# Step notes on a minibinder for the HPr-rel-A system PqqD family peptide chaperone from Photobacterium

Target sequence: MKDKRPERIELNGKFSIIHCTFKHQSRSVIYSPFTSESMLCDISVVELLERLSHADCMTGEVDSYVKKRPESALGVIKELLSMQILLPAKD

Starting design, a 91-residue minibinder: MVKIITEGLEVGDREVYVQVILKGDEIRVFVFLFKEDGYSKMKVIMESSNEEEVFEKLEKVAENLKDPELRREYLKLLKVLREKLEELMKQ

This is the structural model for those sequences.
Amino acid sequence: MKDKRPERIELNGKFSIIHCTFKHQSRSVIYSPFTSESMLCDISVVELLERLSHADCMTGEVDSYVKKRPESALGVIKELLSMQILLPAKD
Amino acid sequence: MVKIITEGLEVGDREVYVQVILKGDEIRVFVFLFKEDGYSKMKVIMESSNEEEVFEKLEKVAENLKDPELRREYLKLLKVLREKLEELMKQ
């Protein structure tokens, strides 16, 4: 339990997708202004962040993304939490 | 305010992405190198308030690119990045 992904997740409201993400073909580079870290990733990650910015249930969107990409998505979500682009949400 | 320039290139199955972050007078750069036979997590981080020092270090990264075509395209990419950074610094 203690080292597991938060049960509820939300997009950090201070994160600007327009300013902090770069898309090129199948890749994206995402910068975190909160931790000053950057990540090279699949373009689907920025697409997820875009969906989260309009989502009624952000945890549901994250769960769906993980289900579609079971071998890679958990690492991506963990990294986004570490970069404070995703945050644990209140229960 | 953080200002960000990201550029990417592909030569065959090789990819390079360079992200330049300007925060105040500090310049931070990430270089992401991707190889066909596996995902490279090699990222070169440079920080300096001296633009000349930053681009000297970025040019030294070219010495690690053994493919001559990749090296040439990377150096062209650096020229574009420098021009864009200098434009941002004058705003």

Every structure and every binding outcome described here was computed by a structure prediction model; none was measured in an assay.

## The binder's first strand, near Cys20 and Tyr31

Step 1 made two substitutions in the starting design, Ile4Thr on strand 1 and Ser40Val on strand 4. Computed binding went down sharply, so the starting design remained the best. Ile4 had packed against the target's Cys20 and Tyr31. Thr4 instead formed a hydrogen bond to the backbone of the target's His19, and the binder's Lys43 lost both its salt bridge with Glu37 and its hydrogen bond to the Ser38 backbone. Residue 40 made no steady contact before or after. The likely cost was greasy surface at position 4, which the smaller, more polar threonine could not replace.

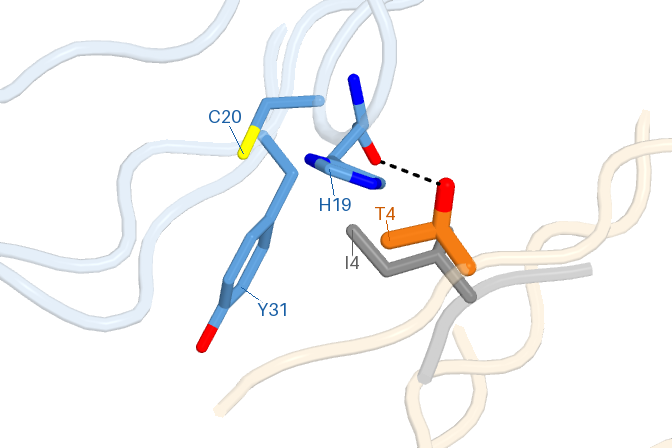
Close-up of the binder's Ile4Thr with the target's His19, Cys20 and Tyr31; the old side chain is gray, the new one orange and the target's residues blue. Only one of the repeated predictions is pictured each time, with dashes for its possible hydrogen bonds; the text follows the consensus of the predictions, so the two can differ.

## Strand 2, across Phe22, Arg27 and Val29

Step 2 paired Glu10Lys on strand 1 with Gln19His on strand 2. Computed binding fell a long way, and the starting design was kept. His19 of the binder still packed on the target's Val29 and still hydrogen-bonded to Ser38, while residue 10 had only a slight contact in either form. The binder did shift in its predicted pose: Tyr17 lost its packing on Phe22 and Val29, Phe30 came away from Glu37, and Ile4 gained Phe22. These contacts do not show which substitution caused the shift.

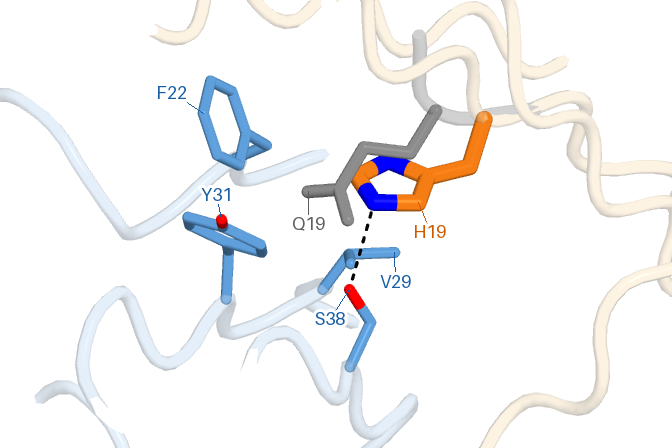
Close-up of the binder's Gln19His with the target's Phe22, Val29, Tyr31 and Ser38.

Step 3 tried Glu15Tyr and Ile21Trp, both on strand 2. The result was a large drop in computed binding, with the best design so far unchanged. Glu15 had held the target's Arg27 through a salt bridge, and Ile21 had packed on Tyr31. With both residues replaced, the model could not place the binder reliably, so no new contacts can be read. Tyrosine has no negative charge to pair with Arg27, which may be part of the reason; the share due to Trp21 is unknown.

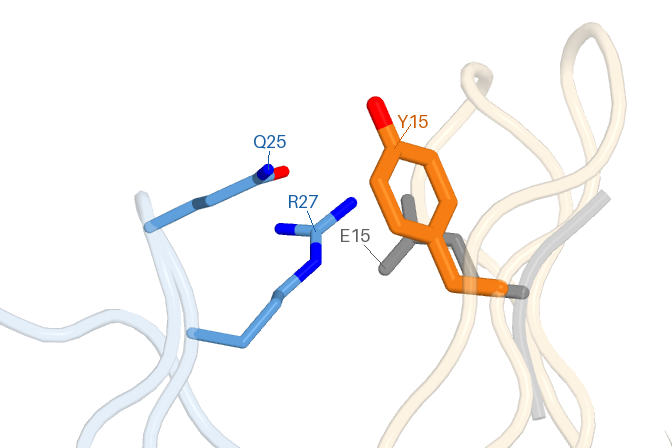
Close-up of the binder's Glu15Tyr, laid onto the earlier design's pose, with the target's Gln25 and Arg27.

Step 4 combined Tyr17Lys on strand 2 with Arg28Asn on strand 3. Computed binding went down steeply, and neither substitution was carried forward. Tyr17 had been the broadest contact in the design, lying against the target's Phe22, His24, Arg27, Val29 and Leu40. Arg28 had reached the backbone of Ser36 with a hydrogen bond. The variant had no dependable predicted pose. Lysine probably suited position 17 badly because it lacks an aromatic ring and brings a positive charge close to Arg27.

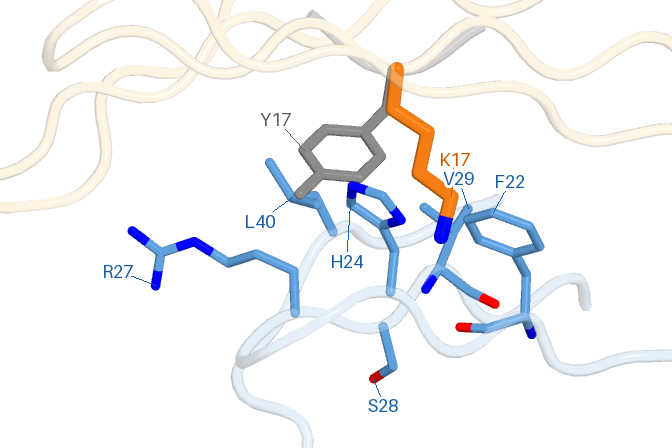
Close-up of the binder's Tyr17Lys, laid onto the earlier design's pose, with the target's Phe22, His24, Arg27, Ser28, Val29 and Leu40.

Step 5 placed Tyr17Ala on strand 2 alongside Phe32Val on strand 3. Again computed binding dropped far below that of the best design so far, which stayed in place. Before the change, Tyr17 covered its five target residues and Phe32 packed on Val29, Ser38, Met39 and Leu40. Afterward the model gave no trustworthy placement. Both new side chains are smaller than the old ones, so lost contact area is a reasonable inference, though the two losses cannot be separated.

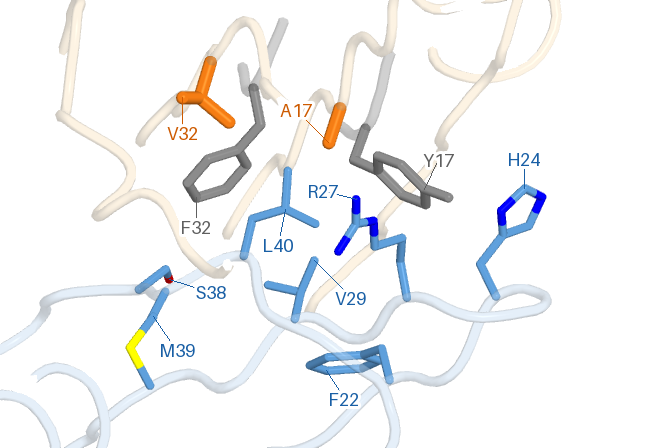
Close-up of the binder's Tyr17Ala and Phe32Val with the target's Phe22, His24, Arg27, Val29, Ser38, Met39 and Leu40.

Step 6 took Tyr17Asn together with Tyr39Glu on strand 4. Computed binding went down by a large margin, leaving the starting design as the reference. Tyr39 had no steady contact with the target at this stage, whereas Tyr17 sat on its usual group of five residues. The predicted pose was again too uncertain to read. Asparagine is small and polar, a probable handicap beside Phe22, Val29 and Leu40.

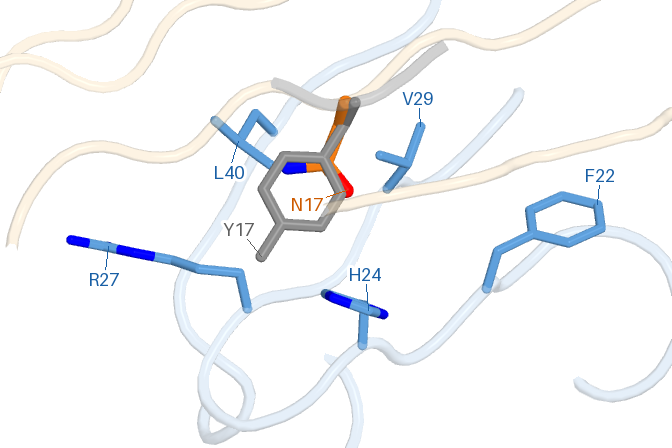
Close-up of the binder's Tyr17Asn with the target's Phe22, His24, Arg27, Val29 and Leu40.

Step 7 changed two strand 2 residues that both touched the target's Val29: Tyr17Glu and Gln19Arg. The outcome was another severe fall in computed binding, and both were dropped. Gln19 had packed on Val29 and hydrogen-bonded to Ser38, next to the broad surface of Tyr17. No reliable pose came back. Putting two charged side chains where an aromatic and a neutral one had met Val29 probably worked against burial there.

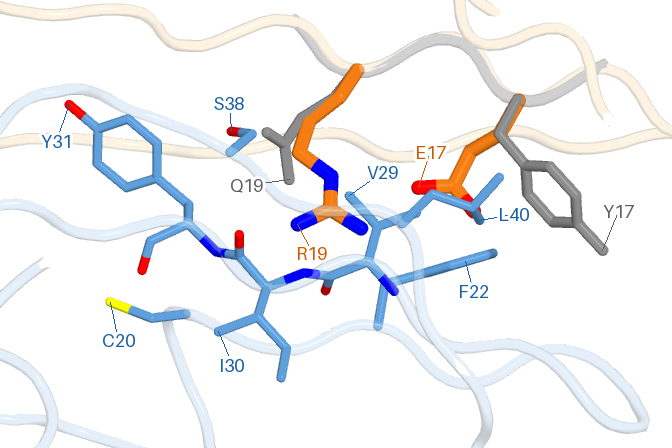
Close-up of the binder's Tyr17Glu and Gln19Arg, laid onto the earlier design's pose, with the target's Cys20, Phe22, Val29, Ile30, Tyr31, Ser38 and Leu40.

Step 8 joined Gln19Glu to Lys43Gln, the latter in a loop. Computed binding went down greatly, so the starting design still led. Lys43 had formed a salt bridge with the target's Glu37 and a hydrogen bond to the backbone of Ser38, while Gln19 also bonded to Ser38. The variant's placement was not predicted with confidence. Neutral Gln43 could not keep the salt bridge, which may have contributed, but the effect of Glu19 cannot be told apart from it.

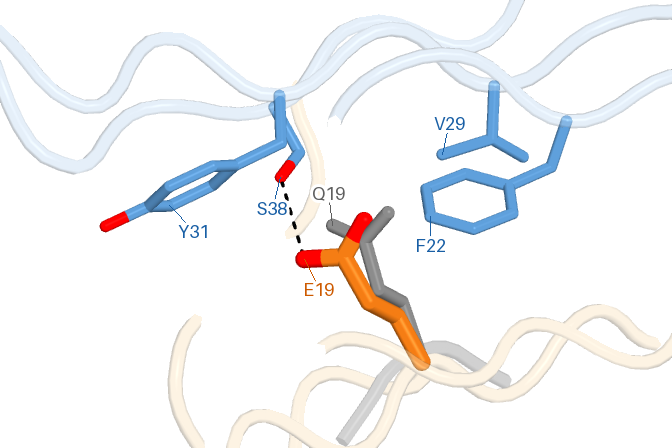
Close-up of the binder's Gln19Glu with the target's Phe22, Val29, Tyr31 and Ser38.

## Strand 3 and its loop, over Leu40 and Cys41

Step 9 introduced Phe32Leu on strand 3 and Phe34Trp in the loop that follows. Computed binding went up, and the design carrying both became the best so far. Leu32 kept its packing on the target's Ser38, Met39 and Leu40 but gave up Val29. Phe34 had only grazed Arg27; Trp34 packed on Arg27, Leu40 and Cys41. Arg28 exchanged its bond to the Ser36 backbone for hydrogen bonds to the Tyr31 and Ser36 side chains, and Lys43 lost its salt bridge and hydrogen bond. The larger aromatic surface of Trp34 is the likeliest source of the gain, although the pair was never split.

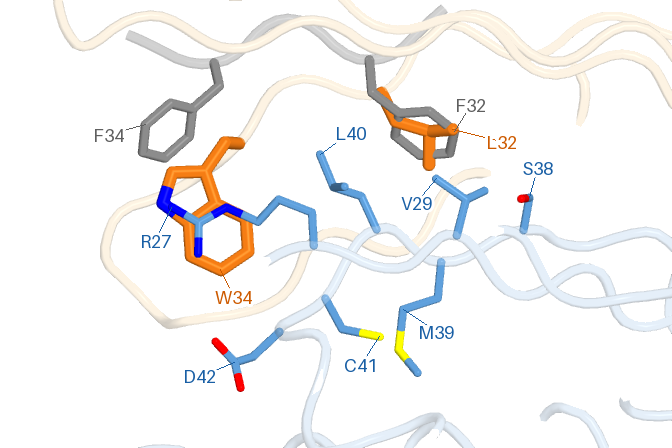
Close-up of the binder's Phe32Leu and Phe34Trp with the target's Arg27, Val29, Ser38, Met39, Leu40, Cys41 and Asp42.

## Strands 1 and 2, beside His24 and Tyr31

Step 10 added Gly8Pro on strand 1 and Lys23Glu on strand 2. Computed binding rose once more, and both substitutions were carried forward. Neither residue had made steady contact before. Pro8 now packed on the target's His24, and Glu23 hydrogen-bonded to Tyr31. Nearby, Glu10 gained a hydrogen bond to His24 and Lys43 packed on Glu37, while Arg28 lost its bonds to Tyr31 and Ser36. Glu15 kept its salt bridge with Arg27 but no longer packed on it. Proline offers a side chain where glycine has none, which plausibly helped at His24.

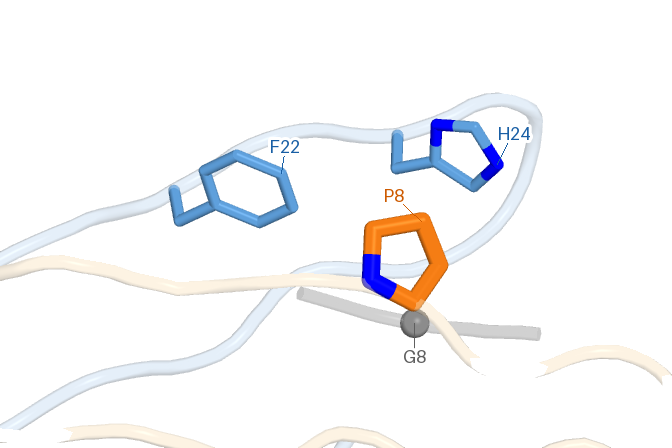
Close-up of the binder's Gly8Pro with the target's Phe22 and His24.

## Strand 4, against the helix at Gly75 to Glu79

Step 11 tested Tyr39Asn on strand 4 with Lys43Met in the loop. Computed binding collapsed relative to the best design so far, which was retained. In that design Tyr39 packed on the target's Met39, Cys41, Gly75, Val76 and Glu79, and Lys43 rested on Glu37. The variant gave no pose firm enough to interpret. Asparagine is much smaller than tyrosine and has no ring, so it probably could not fill the same broad surface.

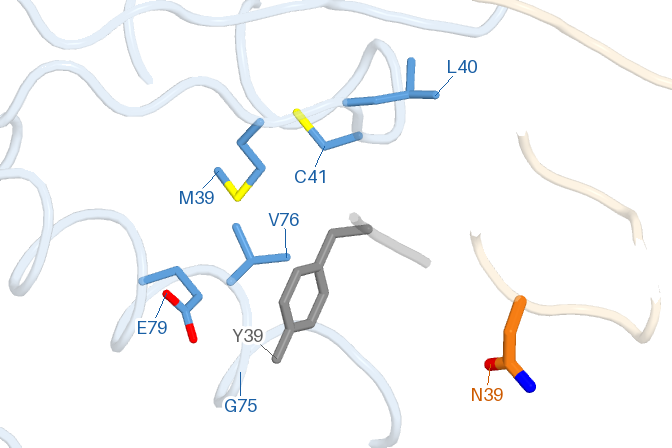
Close-up of the binder's Tyr39Asn, laid onto the earlier design's pose, with the target's Met39, Leu40, Cys41, Gly75, Val76 and Glu79.

## Back to Arg27 and Leu40

Step 12 brought in Glu15Pro on strand 2 and Leu33Ala on strand 3. Computed binding went down, clearly though less drastically than in the step before, and the best design stood. Pro15 only brushed His24, Gln25 and Arg27, in place of the Glu15 salt bridge with Arg27. Residue 33 touched Leu40 lightly in both forms. Val2 gained packing on Tyr31 and Tyr17 a hydrogen bond to His24, but Lys41 lost Met39 and Lys43 lost Glu37. Losing the charge that paired with Arg27 is the probable main cost.

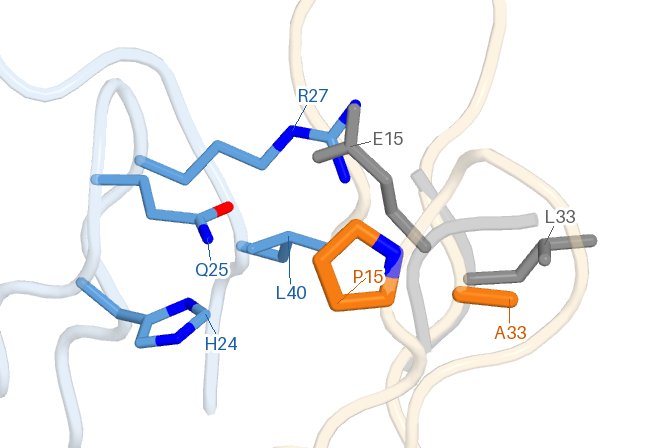
Close-up of the binder's Glu15Pro and Leu33Ala with the target's His24, Gln25, Arg27 and Leu40.

Step 13 put Arg28His and Leu32Ser together on strand 3. This lowered computed binding plainly, and the earlier residues were kept. Leu32 had packed on the target's Ser38 and Leu40; Ser32 retained only Leu40. Arg28, already in weak contact with Tyr31 and Ser36, became His28 with no steady contact. Some contacts appeared, including Glu15 packing on Arg27 and Trp34 packing on Asp42, but Lys41 lost Met39, Glu79 and its hydrogen bond to Ser82. Serine's small, polar side chain probably served this greasy spot poorly.

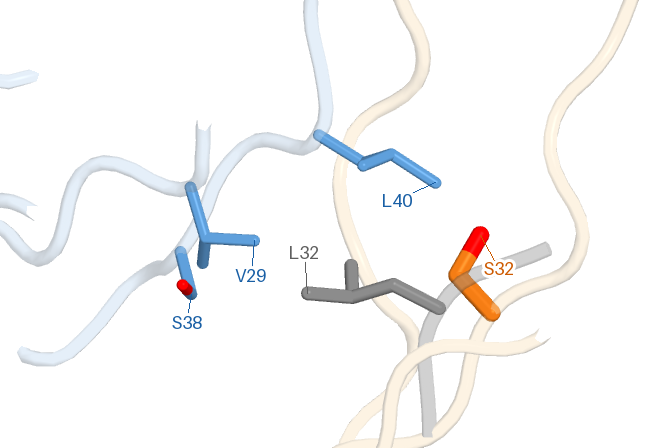
Close-up of the binder's Leu32Ser with the target's Val29, Ser38 and Leu40.

Step 14 substituted Leu32Met and Trp34Gln. Computed binding again went down by a plain amount, with no change to the best design so far. Met32 packed on Val29 and Leu40, trading Ser38 for Val29. Gln34, however, had no steady contact, whereas Trp34 had covered Arg27, Leu40 and Cys41. The missing aromatic surface at position 34 is the more likely reason, since residue 32 still packed on two target residues.

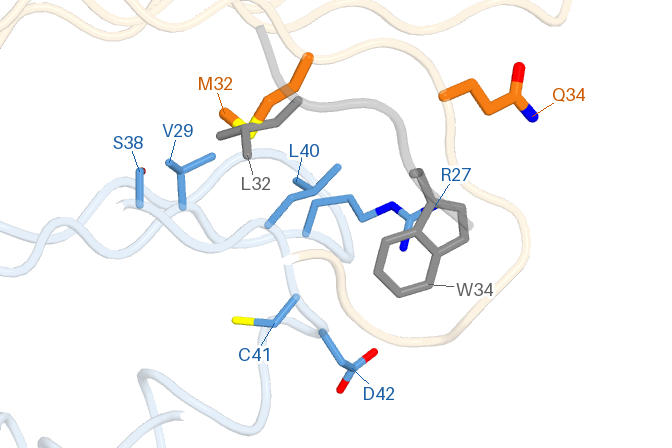
Close-up of the binder's Leu32Met and Trp34Gln with the target's Arg27, Val29, Ser38, Leu40, Cys41 and Asp42.

## His24 and the helix, from opposite sides

Step 15 paired Pro8Asn on strand 1 with Tyr39Arg on strand 4. Computed binding fell sharply, and the best design was left as it was. Pro8 had packed on His24, and Tyr39 on Met39, Cys41, Gly75, Val76 and Glu79. No confident placement was predicted for the variant. Arginine could in principle attract Glu79, but it lacks tyrosine's aromatic ring, a possible reason for the loss; Asn8 may also have contributed.

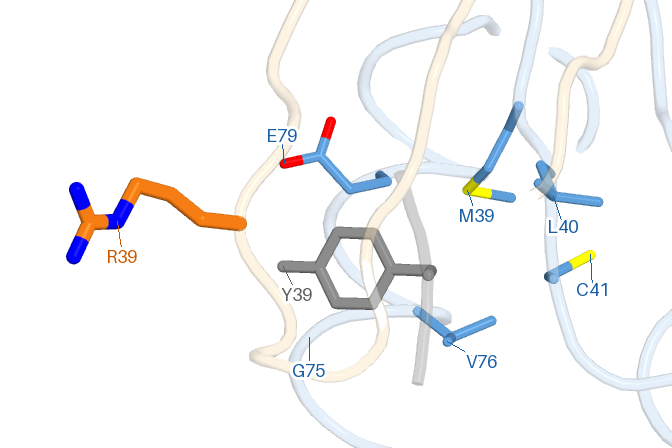
Close-up of the binder's Tyr39Arg, laid onto the earlier design's pose, with the target's Met39, Leu40, Cys41, Gly75, Val76 and Glu79.

Step 16 set Glu15Arg on strand 2 beside Gly38Met in a loop. Computed binding went down heavily, and neither was kept. Met38 made many new contacts, packing on the target's Asp42, Tyr65, Arg69, Ser72 and Val76, with a backbone hydrogen bond to Asp42. Arg15 merely grazed Gln25, and the salt bridge with Arg27 was gone. Glu10 also lost its bond to His24. Two positive charges, Arg15 and the target's Arg27, would be expected to repel, which may outweigh what Met38 added.

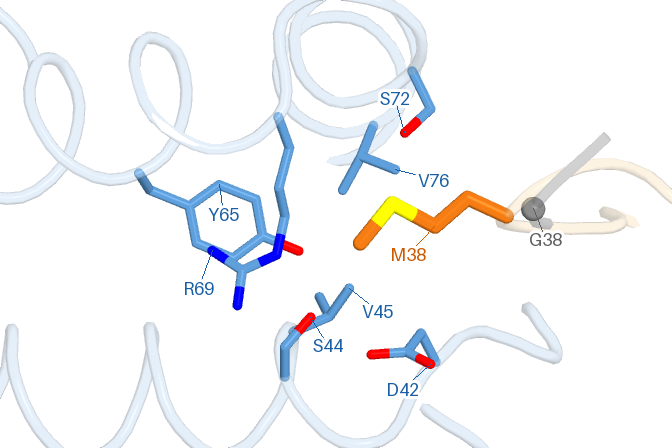
Close-up of the binder's Gly38Met with the target's Asp42, Ser44, Val45, Tyr65, Arg69, Ser72 and Val76.

## The N-terminal loop and strand 4

Step 17 made the substitutions Val2Pro, in the loop before strand 1, and Met42Tyr on strand 4. Computed binding went up, and this variant replaced the best design so far. Val2 had only skimmed Cys20 and Tyr31, while Pro2 packed on Tyr31. Residue 42 kept the same backbone hydrogen bond with Ser38. Met1 gained His19, Phe30 gained Ser36 and Leu32 gained Val29, against lost packing by Lys41 on Met39 and Lys43 on Glu37. Firmer contact between Pro2 and the Tyr31 ring may have helped; the listed contacts give Tyr42 no clear role.

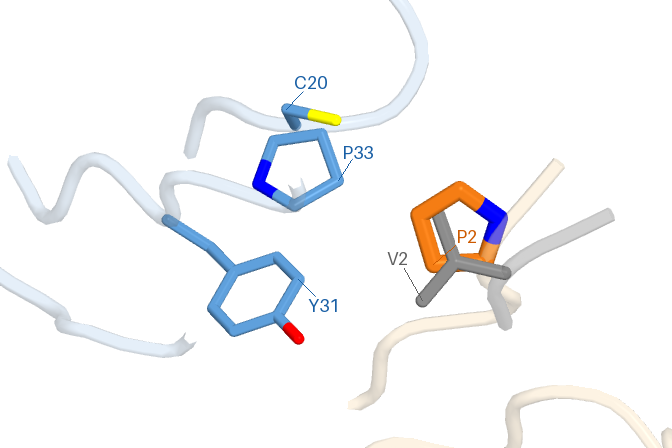
Close-up of the binder's Val2Pro with the target's Cys20, Tyr31 and Pro33.

## The final design and what this target wants

The step 17 design was the overall best, with computed binding far above that of the starting design. It carries Val2Pro, Gly8Pro, Lys23Glu, Phe32Leu, Phe34Trp and Met42Tyr.

Final design: MPKIITEPLEVGDREVYVQVILEGDEIRVFVLLWKEDGYSKYKVIMESSNEEEVFEKLEKVAENLKDPELRREYLKLLKVLREKLEELMKQ

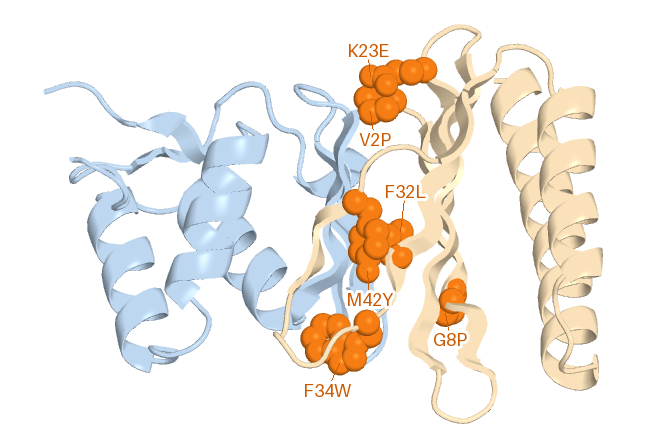
The whole final complex, with the target in pale blue, the binder in pale orange and the side chains that differ from the start as orange spheres.

The predictions favor an aromatic residue at the center of the binder. Tyr17 spans Phe22, His24, Arg27, Val29 and Leu40, and lysine, alanine, asparagine and glutamate all fared much worse there, each with a different companion substitution. Tyr39 plays a similar part against Met39, Cys41 and the helix at Gly75 to Glu79; glutamate, asparagine and arginine all did badly in its place. Trp34 is favored over phenylalanine and glutamine above Arg27, Leu40 and Cys41.

Position 32 appears to want a greasy side chain, with leucine the best seen, though every test there came with another change. Ile4 looks better than threonine beside Tyr31, and proline is favored at positions 2 and 8, near Tyr31 and His24.

Charge matters most clearly at Arg27. Glu15 pairs with it, and tyrosine, proline and arginine all lost ground, so a negative side chain is the safer choice and a positive one is best avoided. Gln19 also seems worth keeping, since histidine, arginine and glutamate were all tied to large drops, even though histidine preserved its contacts. Lys41 meets Glu37 and Glu79 with salt bridges in the final model, but it was never varied. Lys43 is less certain: its replacements came with losses, yet its own contacts also faded in designs that improved.

The broader caution is that new contacts alone do not ensure a gain, as Met38 showed. The predictions favor keeping the aromatic center and the Glu15 pairing intact while adding surface at the edges.